Sequence variants of a minibinder designed against a NifU N-terminal domain protein

The target was the NIF system FeS cluster assembly NifU N-terminal domain-containing protein from Spirochaetota.

Target sequence: MKNAILKDHFLRPRGMGAAPDATHRAVAKSEVCNDIVRMTARIEDGILAEVRTEVYGCGYAIAGASLFNERARGMSADEAARLDPAGIAGGEGAIPGHHEHCVGLAHRAYLKIHADYREGK

Starting binder sequence: DDDEFIEVSEEQKQQARYQKQIREILRKLADGDLSSDEYKKALEEAMKIIKKVGNEDFIESILDFLD

Co-folded model of the target and the binder:
Amino acid sequence: MKNAILKDHFLRPRGMGAAPDATHRAVAKSEVCNDIVRMTARIEDGILAEVRTEVYGCGYAIAGASLFNERARGMSADEAARLDPAGIAGGEGAIPGHHEHCVGLAHRAYLKIHADYREGK
Amino acid sequence: DDDEFIEVSEEQKQQARYQKQIREILRKLADGDLSSDEYKKALEEAMKIIKKVGNEDFIESILDFLD
């Protein structure tokens, strides 16, 4: 069975677009395939109350962003930093190696948001 | 400041719009609510839009996810 988690998130992506009343935002770009994700998030009292991602890229970037958005909402901002969609969706052979970077692109954008949050920005 | 080096081009925006249209059609095909004629028309519509997509990685992801 090929990656059913990523297939579901590709066909029915969650958390696309921009978050209302965002407190933080970041952009990440893949240097390999030029995929871009733009993430907006509202962090309230240390909790990731809302997170949304605009994706300009391949289906793996879309699915990875959707997976991150779905799992991260409601987590503490610190816990969400450990949430790597490639690790969650990955099993042996589940993601073609040249696409692992794309699946994790939203997580990279979140790490920028998390760094700003930790600095009080 | 630093975000001026990460810009979304108008071409990337248009590709994202085509990709969204394709995903919506693929979702309808997967839901199984279509008559035979509707199914055939939806496939034909998706193929026409796929020809406009310049992102080969996105096309590859369609094939991977449909398998």

All structures and binding outcomes were computed, and none was confirmed by experiment.

The first variant combined V8M and R27E. Binder Val8, in the N-terminal loop, lay against target Ile36 and Tyr56, while Arg27, in helix 1, hydrogen-bonded to the target's Leu11 backbone and sat beside its like-charged Arg12. The variant was predicted to underperform the parent sequence by a wide margin. Met8 kept valine's partners and Glu27 formed a salt bridge with Arg12, but the Leu11 bond disappeared, as did that from binder Gln12 to the target's Asn34 backbone. The new charge pair apparently could not offset these losses.

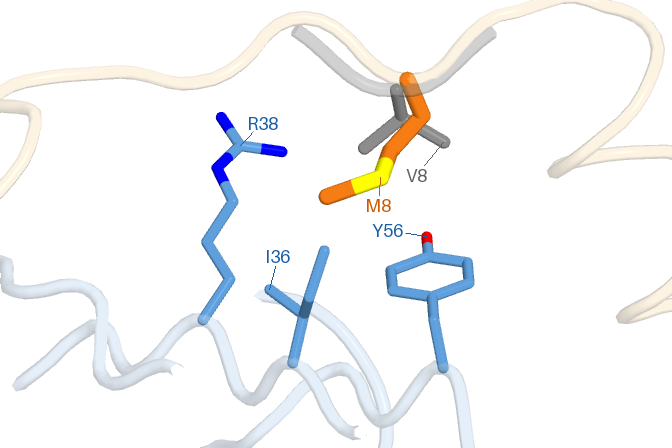
V8M near target Ile36, Arg38 and Tyr56, with the old binder superposed on the new pose (old side chain gray, new orange, target residues blue). Dashes in these pictures mark polar contacts in a single prediction; the description keeps to bonds found in a majority of the models.

Q12N and R23E altered helix 1, where Gln12 bonded to the target's Asn34 backbone and Arg23 rested on its Phe10. The edits left the binder weaker in prediction. Asn12 only grazed Asn34, and Glu23 met target Pro13 instead of Phe10. Asparagine was probably too short to preserve the hydrogen bond, though either edit could have been responsible.

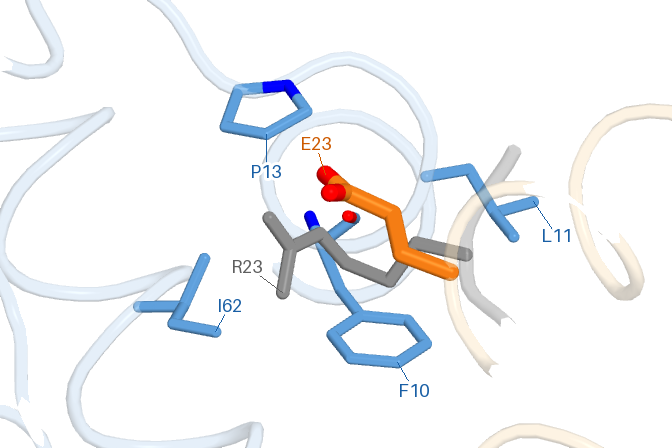
R23E beside target Phe10, Leu11, Pro13 and Ile62.

E60R and F65S fell in helix 3. Glu60 hydrogen-bonded to target His98 and His99, and Phe65 nestled among target Leu6, Lys7, Phe10, Gly59 and Tyr60. In their presence, predicted binding appeared diminished. Arg60 found no stable partner, and Ser65 kept only a backbone bond to Lys7. Losing the histidine bonds and emptying a largely hydrophobic pocket were both plausible causes.

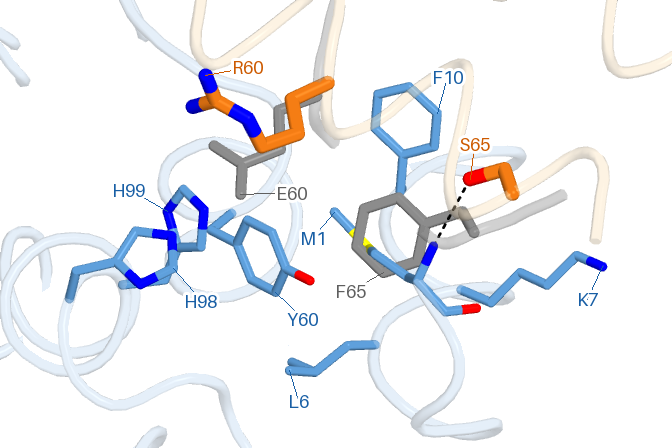
F65S and E60R with target Met1, Leu6, Lys7, Phe10, Tyr60, His98 and His99.

F5I replaced a loop residue that had no persistent contact with the target. With this edit, the binder was expected to bind about as before. Ile5 also stayed clear of the interface, which probably explained the tolerance. The starting design remained the parent sequence.

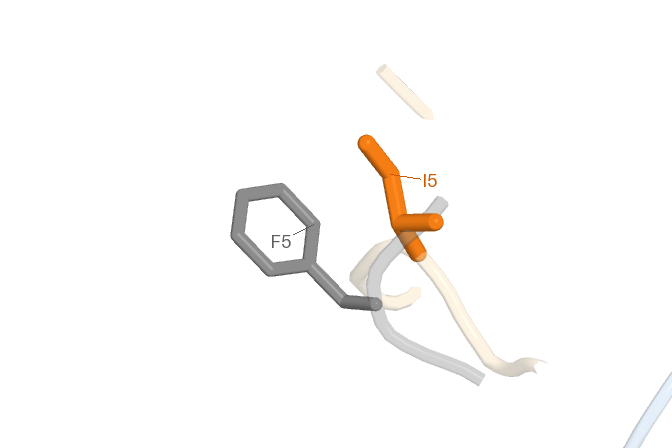
F5I, with no target residue near enough to show.

I6R and A16R were assessed together. Ile6, in the N-terminal loop, lay across target Val27, Lys29 and Ile36, and Ala16, in helix 1, touched target Tyr56. The variant was predicted to underperform the parent sequence. Arg16 kept Tyr56 and bonded to the target's Val55 backbone, but Arg6 merely brushed target Val27 and Arg38, and binder Gln12 lost its Asn34 bond. A charged side chain likely suited this greasy strand surface less well than isoleucine.

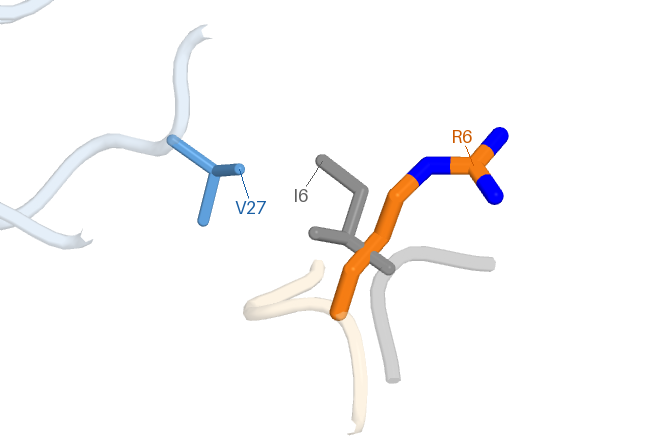
I6R near target Val27, with the old binder superposed on the new pose.

Q19M was paired with G32N. Gln19, in helix 1, only skimmed target Gly57 and Ile62, and Gly32 lay in a loop off the interface. The pair left the binder stronger in prediction and was carried forward. Met19 settled against target Phe10, Cys58 and Ile62, while Asn32 remained unengaged. A flexible nonpolar chain filling this hydrophobic hollow was the likelier cause, although it was not tested alone.

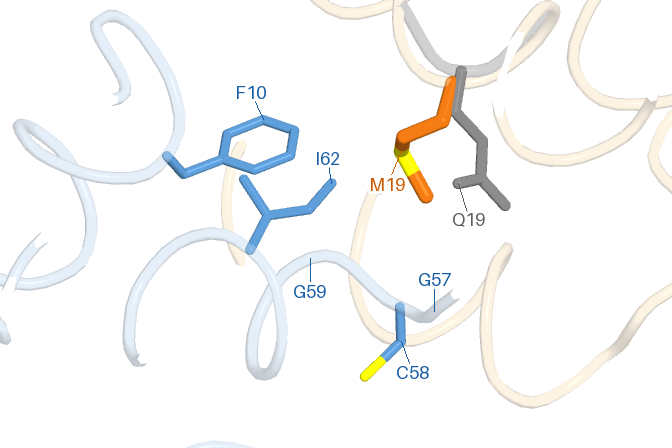
Q19M among target Phe10, Gly57, Cys58, Gly59 and Ile62.

The next variant carried D2L and D57H. Asp2, near the N-terminus, had no lasting target contact, and Asp57, in helix 3, sat close to the target's like-charged Asp35. With both edits, computed binding appeared enhanced, and they entered the parent sequence. His57 hydrogen-bonded to Asp35 and leaned on target Cys33 and Cys58, whereas Leu2 found no partner. Exchanging repulsion for a hydrogen bond probably accounted for the gain.

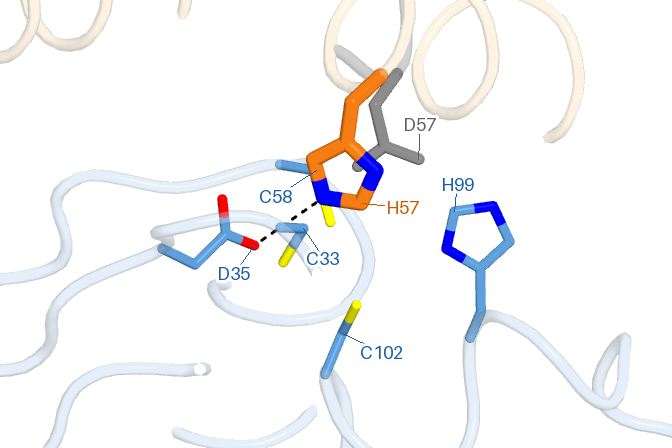
D57H with target Cys33, Asp35, Cys58, His99 and Cys102.

M19F replaced the methionine lying against target Phe10, Cys58 and Ile62. Once it was introduced, the binder was predicted to hold the target more loosely. Phe19 kept those neighbors and added target Gly59, so lost contacts did not explain the result. A rigid ring may have fitted the hollow less comfortably than methionine.

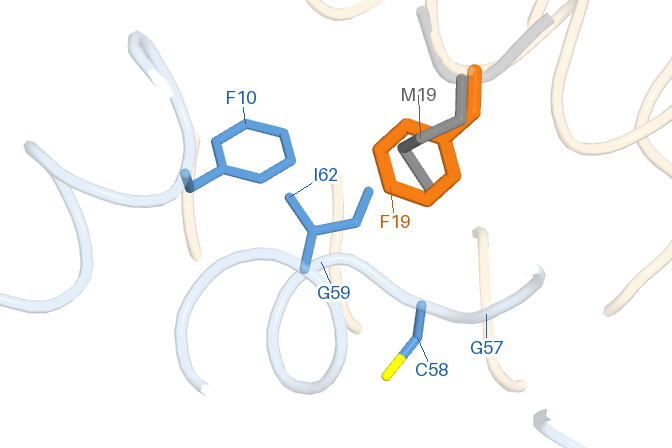
M19F among target Phe10, Gly57, Cys58, Gly59 and Ile62.

F5I was then assessed with K13R. Phe5 lay off the interface, and Lys13, in helix 1, made glancing contact with target Tyr56. The variant was predicted to perform like the parent sequence and was not retained. Arg13 approached the target's like-charged Arg38, and binder Asp3 lost a bond to the target's Val27 backbone, but both changes seemed too peripheral to matter.

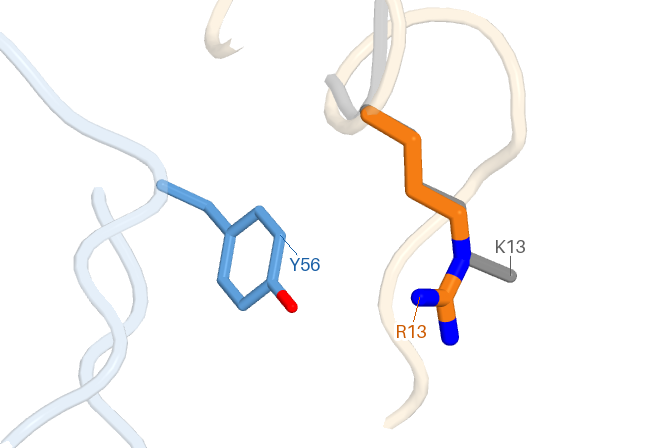
K13R near target Tyr56.

E56P changed a helix 3 residue with no regular target partner. It left the binder about equally good in prediction and was not kept. Pro56 made no contact either, although binder Met19 slipped off target Phe10. Proline often disrupts helices, but was perhaps tolerated this near the start of one.

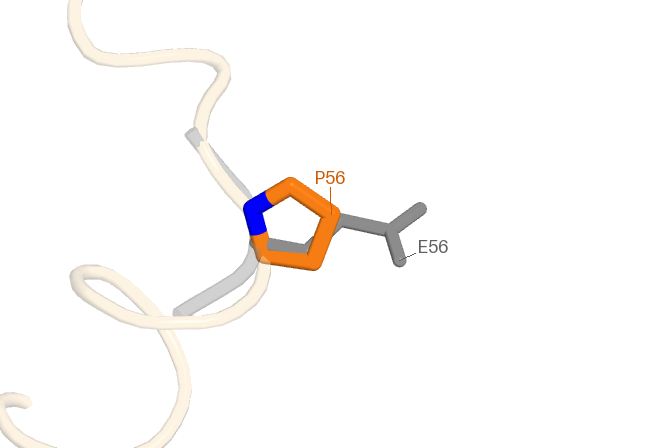
E56P, with no target residue within drawing range.

F5I was tested alone on the updated parent sequence, where Phe5 still stood apart from the target. In its presence, predicted binding appeared unaffected. Ile5 stayed unengaged, and binder Asp3 again gave up its bond to target Val27, suggesting that this bond was dispensable.

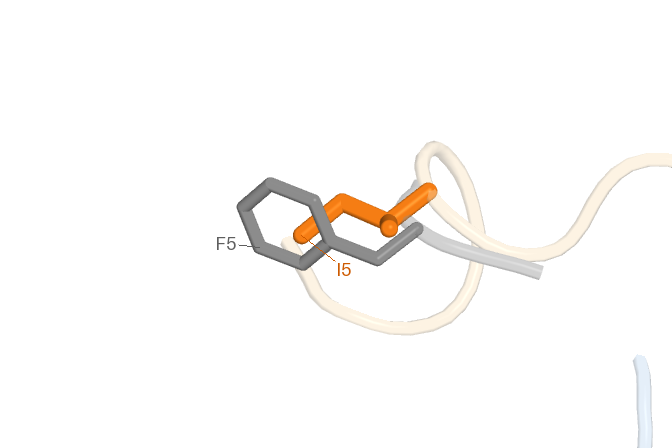
F5I, with no target residue close by.

R23Y was combined with H57K. Arg23 now lay along target Phe10, Leu11 and Pro13, and His57 engaged target Cys33, Asp35 and Cys58. With these edits, the binder was expected to bind more loosely. Tyr23 bonded to the Phe10 backbone and reached target Ile62, but Lys57 only skirted target Val32 and Cys33 and did not pair with Asp35. Positive charge seemed a poor substitute for the histidine ring, though Tyr23 may have shared the blame.

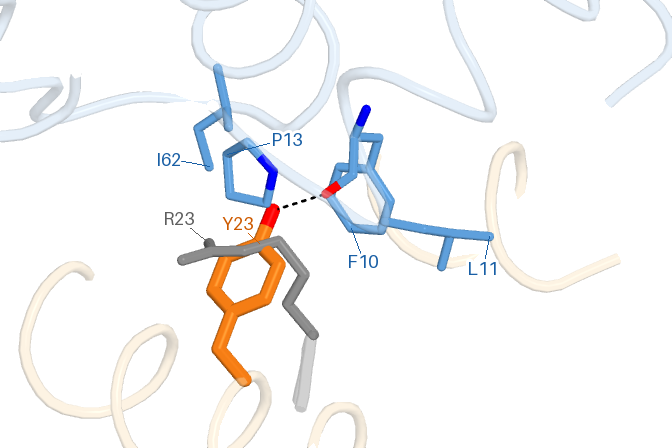
R23Y beside target Phe10, Leu11, Pro13 and Ile62.

V8W and R23W were assessed next. Val8 touched target Ile36 and Tyr56, and Arg23 touched target Phe10, Leu11 and Pro13. The variant was predicted to underperform the parent sequence. Trp8 extended to target Arg38 and hydrogen-bonded to target Glu54, while Trp23 bonded to the Phe10 backbone and reached target Ile62. However, binder Ile6 left target Lys29 and Gln12 lost its Asn34 bond, suggesting that the bulky rings displaced existing interactions.

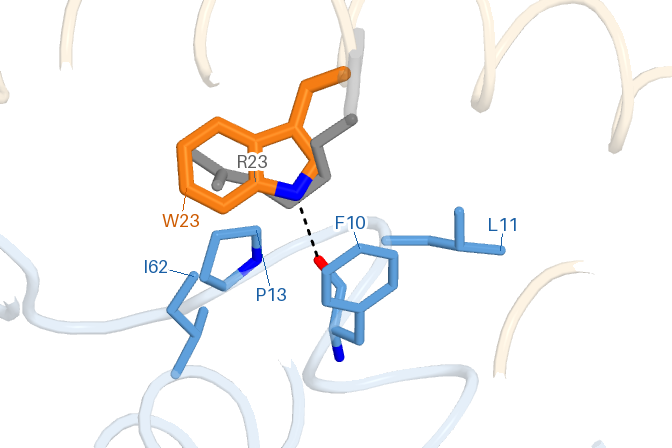
R23W beside target Phe10, Leu11, Pro13 and Ile62.

F58I altered a helix 3 residue resting on target Gly57 and Cys58. It left the binder stronger in prediction and was carried forward. Ile58 kept the same partners, while binder Leu26 gained target Phe10, and target Leu11 passed from binder Arg23 to Arg27. The smaller side chain may have let helix 1 seat more favorably.

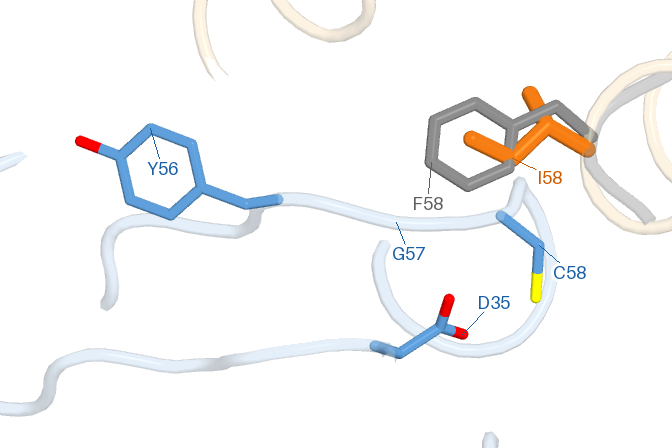
F58I with target Asp35, Tyr56, Gly57 and Cys58.

F5I was paired with A42L in helix 2; neither original residue engaged the target. In their presence, computed binding appeared unaffected, and the parent sequence was kept. Neither new side chain reached the target, which probably explained the indifference.

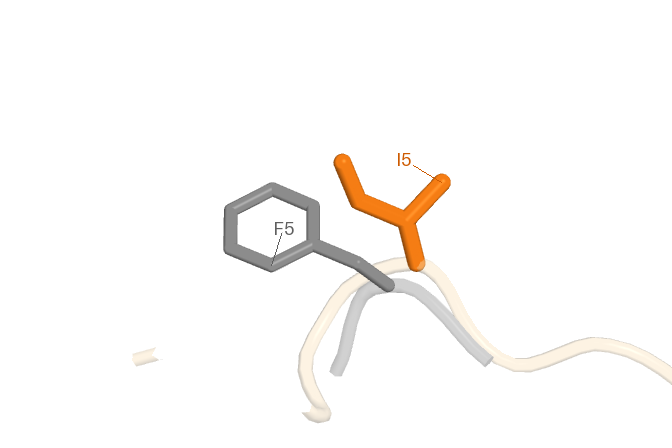
F5I, with no neighboring target residue to display.

Another variant joined F5I, off the interface, to V8A, where valine touched target Ile36 and Tyr56. With these edits, the binder was predicted to bind much as before, and they were not kept. Ala8 retained only Tyr56, while binder Lys13 closed onto that ring and Glu60 bonded to target His99. These gains may have compensated for the lost Ile36 contact.

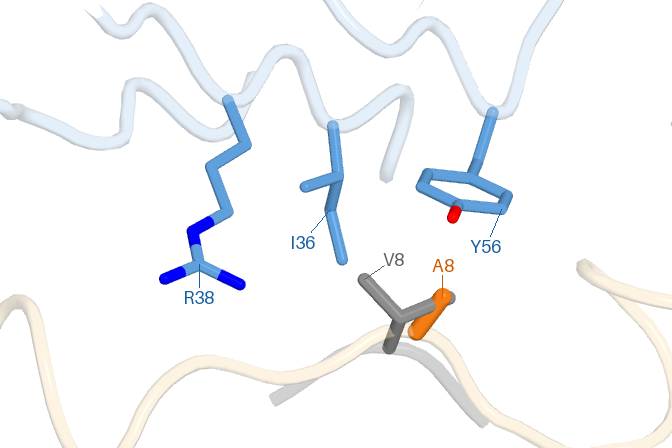
V8A near target Ile36, Arg38 and Tyr56.

A16N and R27K were assessed together. Ala16 touched target Tyr56, and Arg27 lay along target Leu11 and Arg12, bonding to the Leu11 backbone. The variant was predicted to perform like the parent sequence and was not adopted. Asn16 kept Tyr56, and Lys27 kept both neighbors without the hydrogen bond. That bond therefore seemed nonessential when a long, flexible, basic side chain remained.

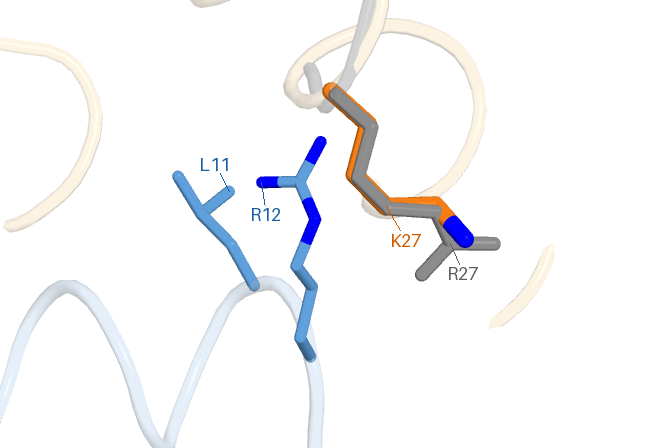
R27K beside target Leu11 and Arg12.

K13R was combined with M19F. Lys13 grazed target Tyr56, and Met19 filled the hollow at target Phe10, Cys58 and Ile62. The pair left the binder weaker in prediction. Arg13 stayed marginal, and Phe19 again added target Gly59. Given the earlier results for each edit, the phenylalanine was the probable cause.

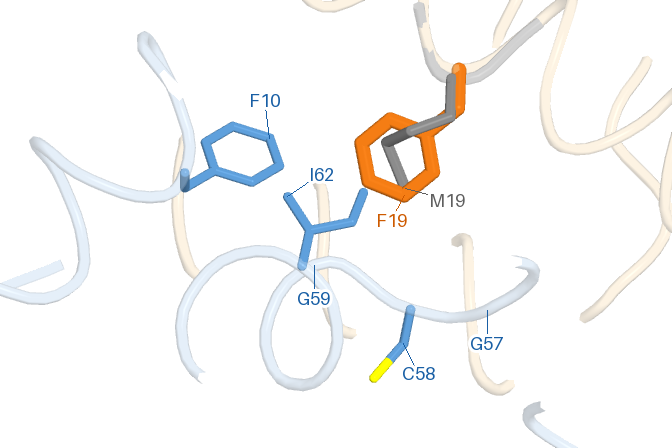
M19F with target Phe10, Gly57, Cys58, Gly59 and Ile62.

A16L and R27F replaced the alanine touching target Tyr56 and the arginine engaging target Leu11 and Arg12. In their presence, predicted binding appeared diminished. Leu16 kept Tyr56, but Phe27 held only Arg12, and binder Arg23 lost a bond to the target's Phe10 backbone. Since the R27K variant had tolerated losing the same hydrogen bonds, separation from Leu11 or bulk at position 16 was a likelier explanation.

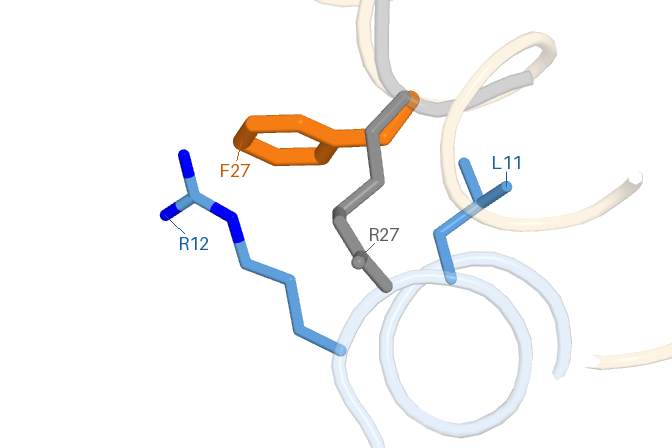
R27F beside target Leu11 and Arg12.

The best design carried D2L, Q19M, G32N, D57H and F58I. Its interface was modelled with confidence, and it was predicted to bind far better than the starting design.

Final binder sequence: DLDEFIEVSEEQKQQARYMKQIREILRKLADNDLSSDEYKKALEEAMKIIKKVGNEHIIESILDFLD

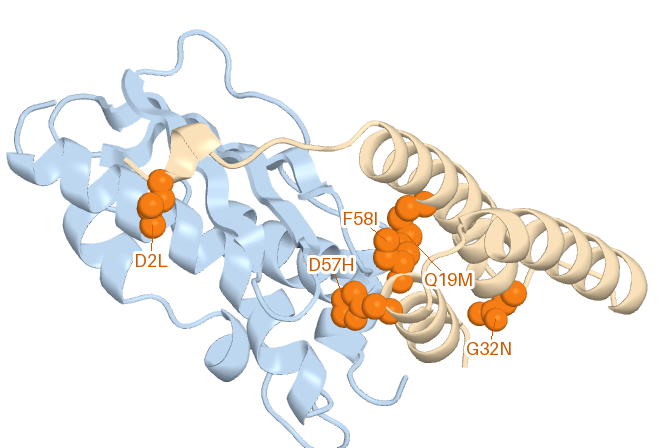
The final complex, with the target pale blue, the binder pale orange and side chains that differ from the start as orange spheres.

Overall, the predictions favored nonpolar side chains of moderate size around the target's Phe10, Cys58 and Ile62: methionine over phenylalanine at binder position 19, and isoleucine over phenylalanine at 58. Near the target's Cys33 and Asp35, they favored histidine at 57 over aspartate or lysine, although those comparisons involved accompanying edits.

Also on the evidence of paired edits, they favored keeping hydrophobic Ile6 and a small residue at 8 against the target's strands, Gln12 for its reach to the Asn34 backbone, and a compact residue at 16 against Tyr56. The same held for Arg23 on target Phe10, arginine or lysine at 27 along target Leu11, Glu60 at target His98, and aromatic Phe65 in the pocket by target Leu6 and Tyr60. Positions 5, 13, 42 and 56 offered no gain with the residues tried. The models argued against large rings at 8, 19, 23 and 27, and against buying new contacts at the expense of the Gln12 hydrogen bond, whose loss always accompanied weaker predicted binding.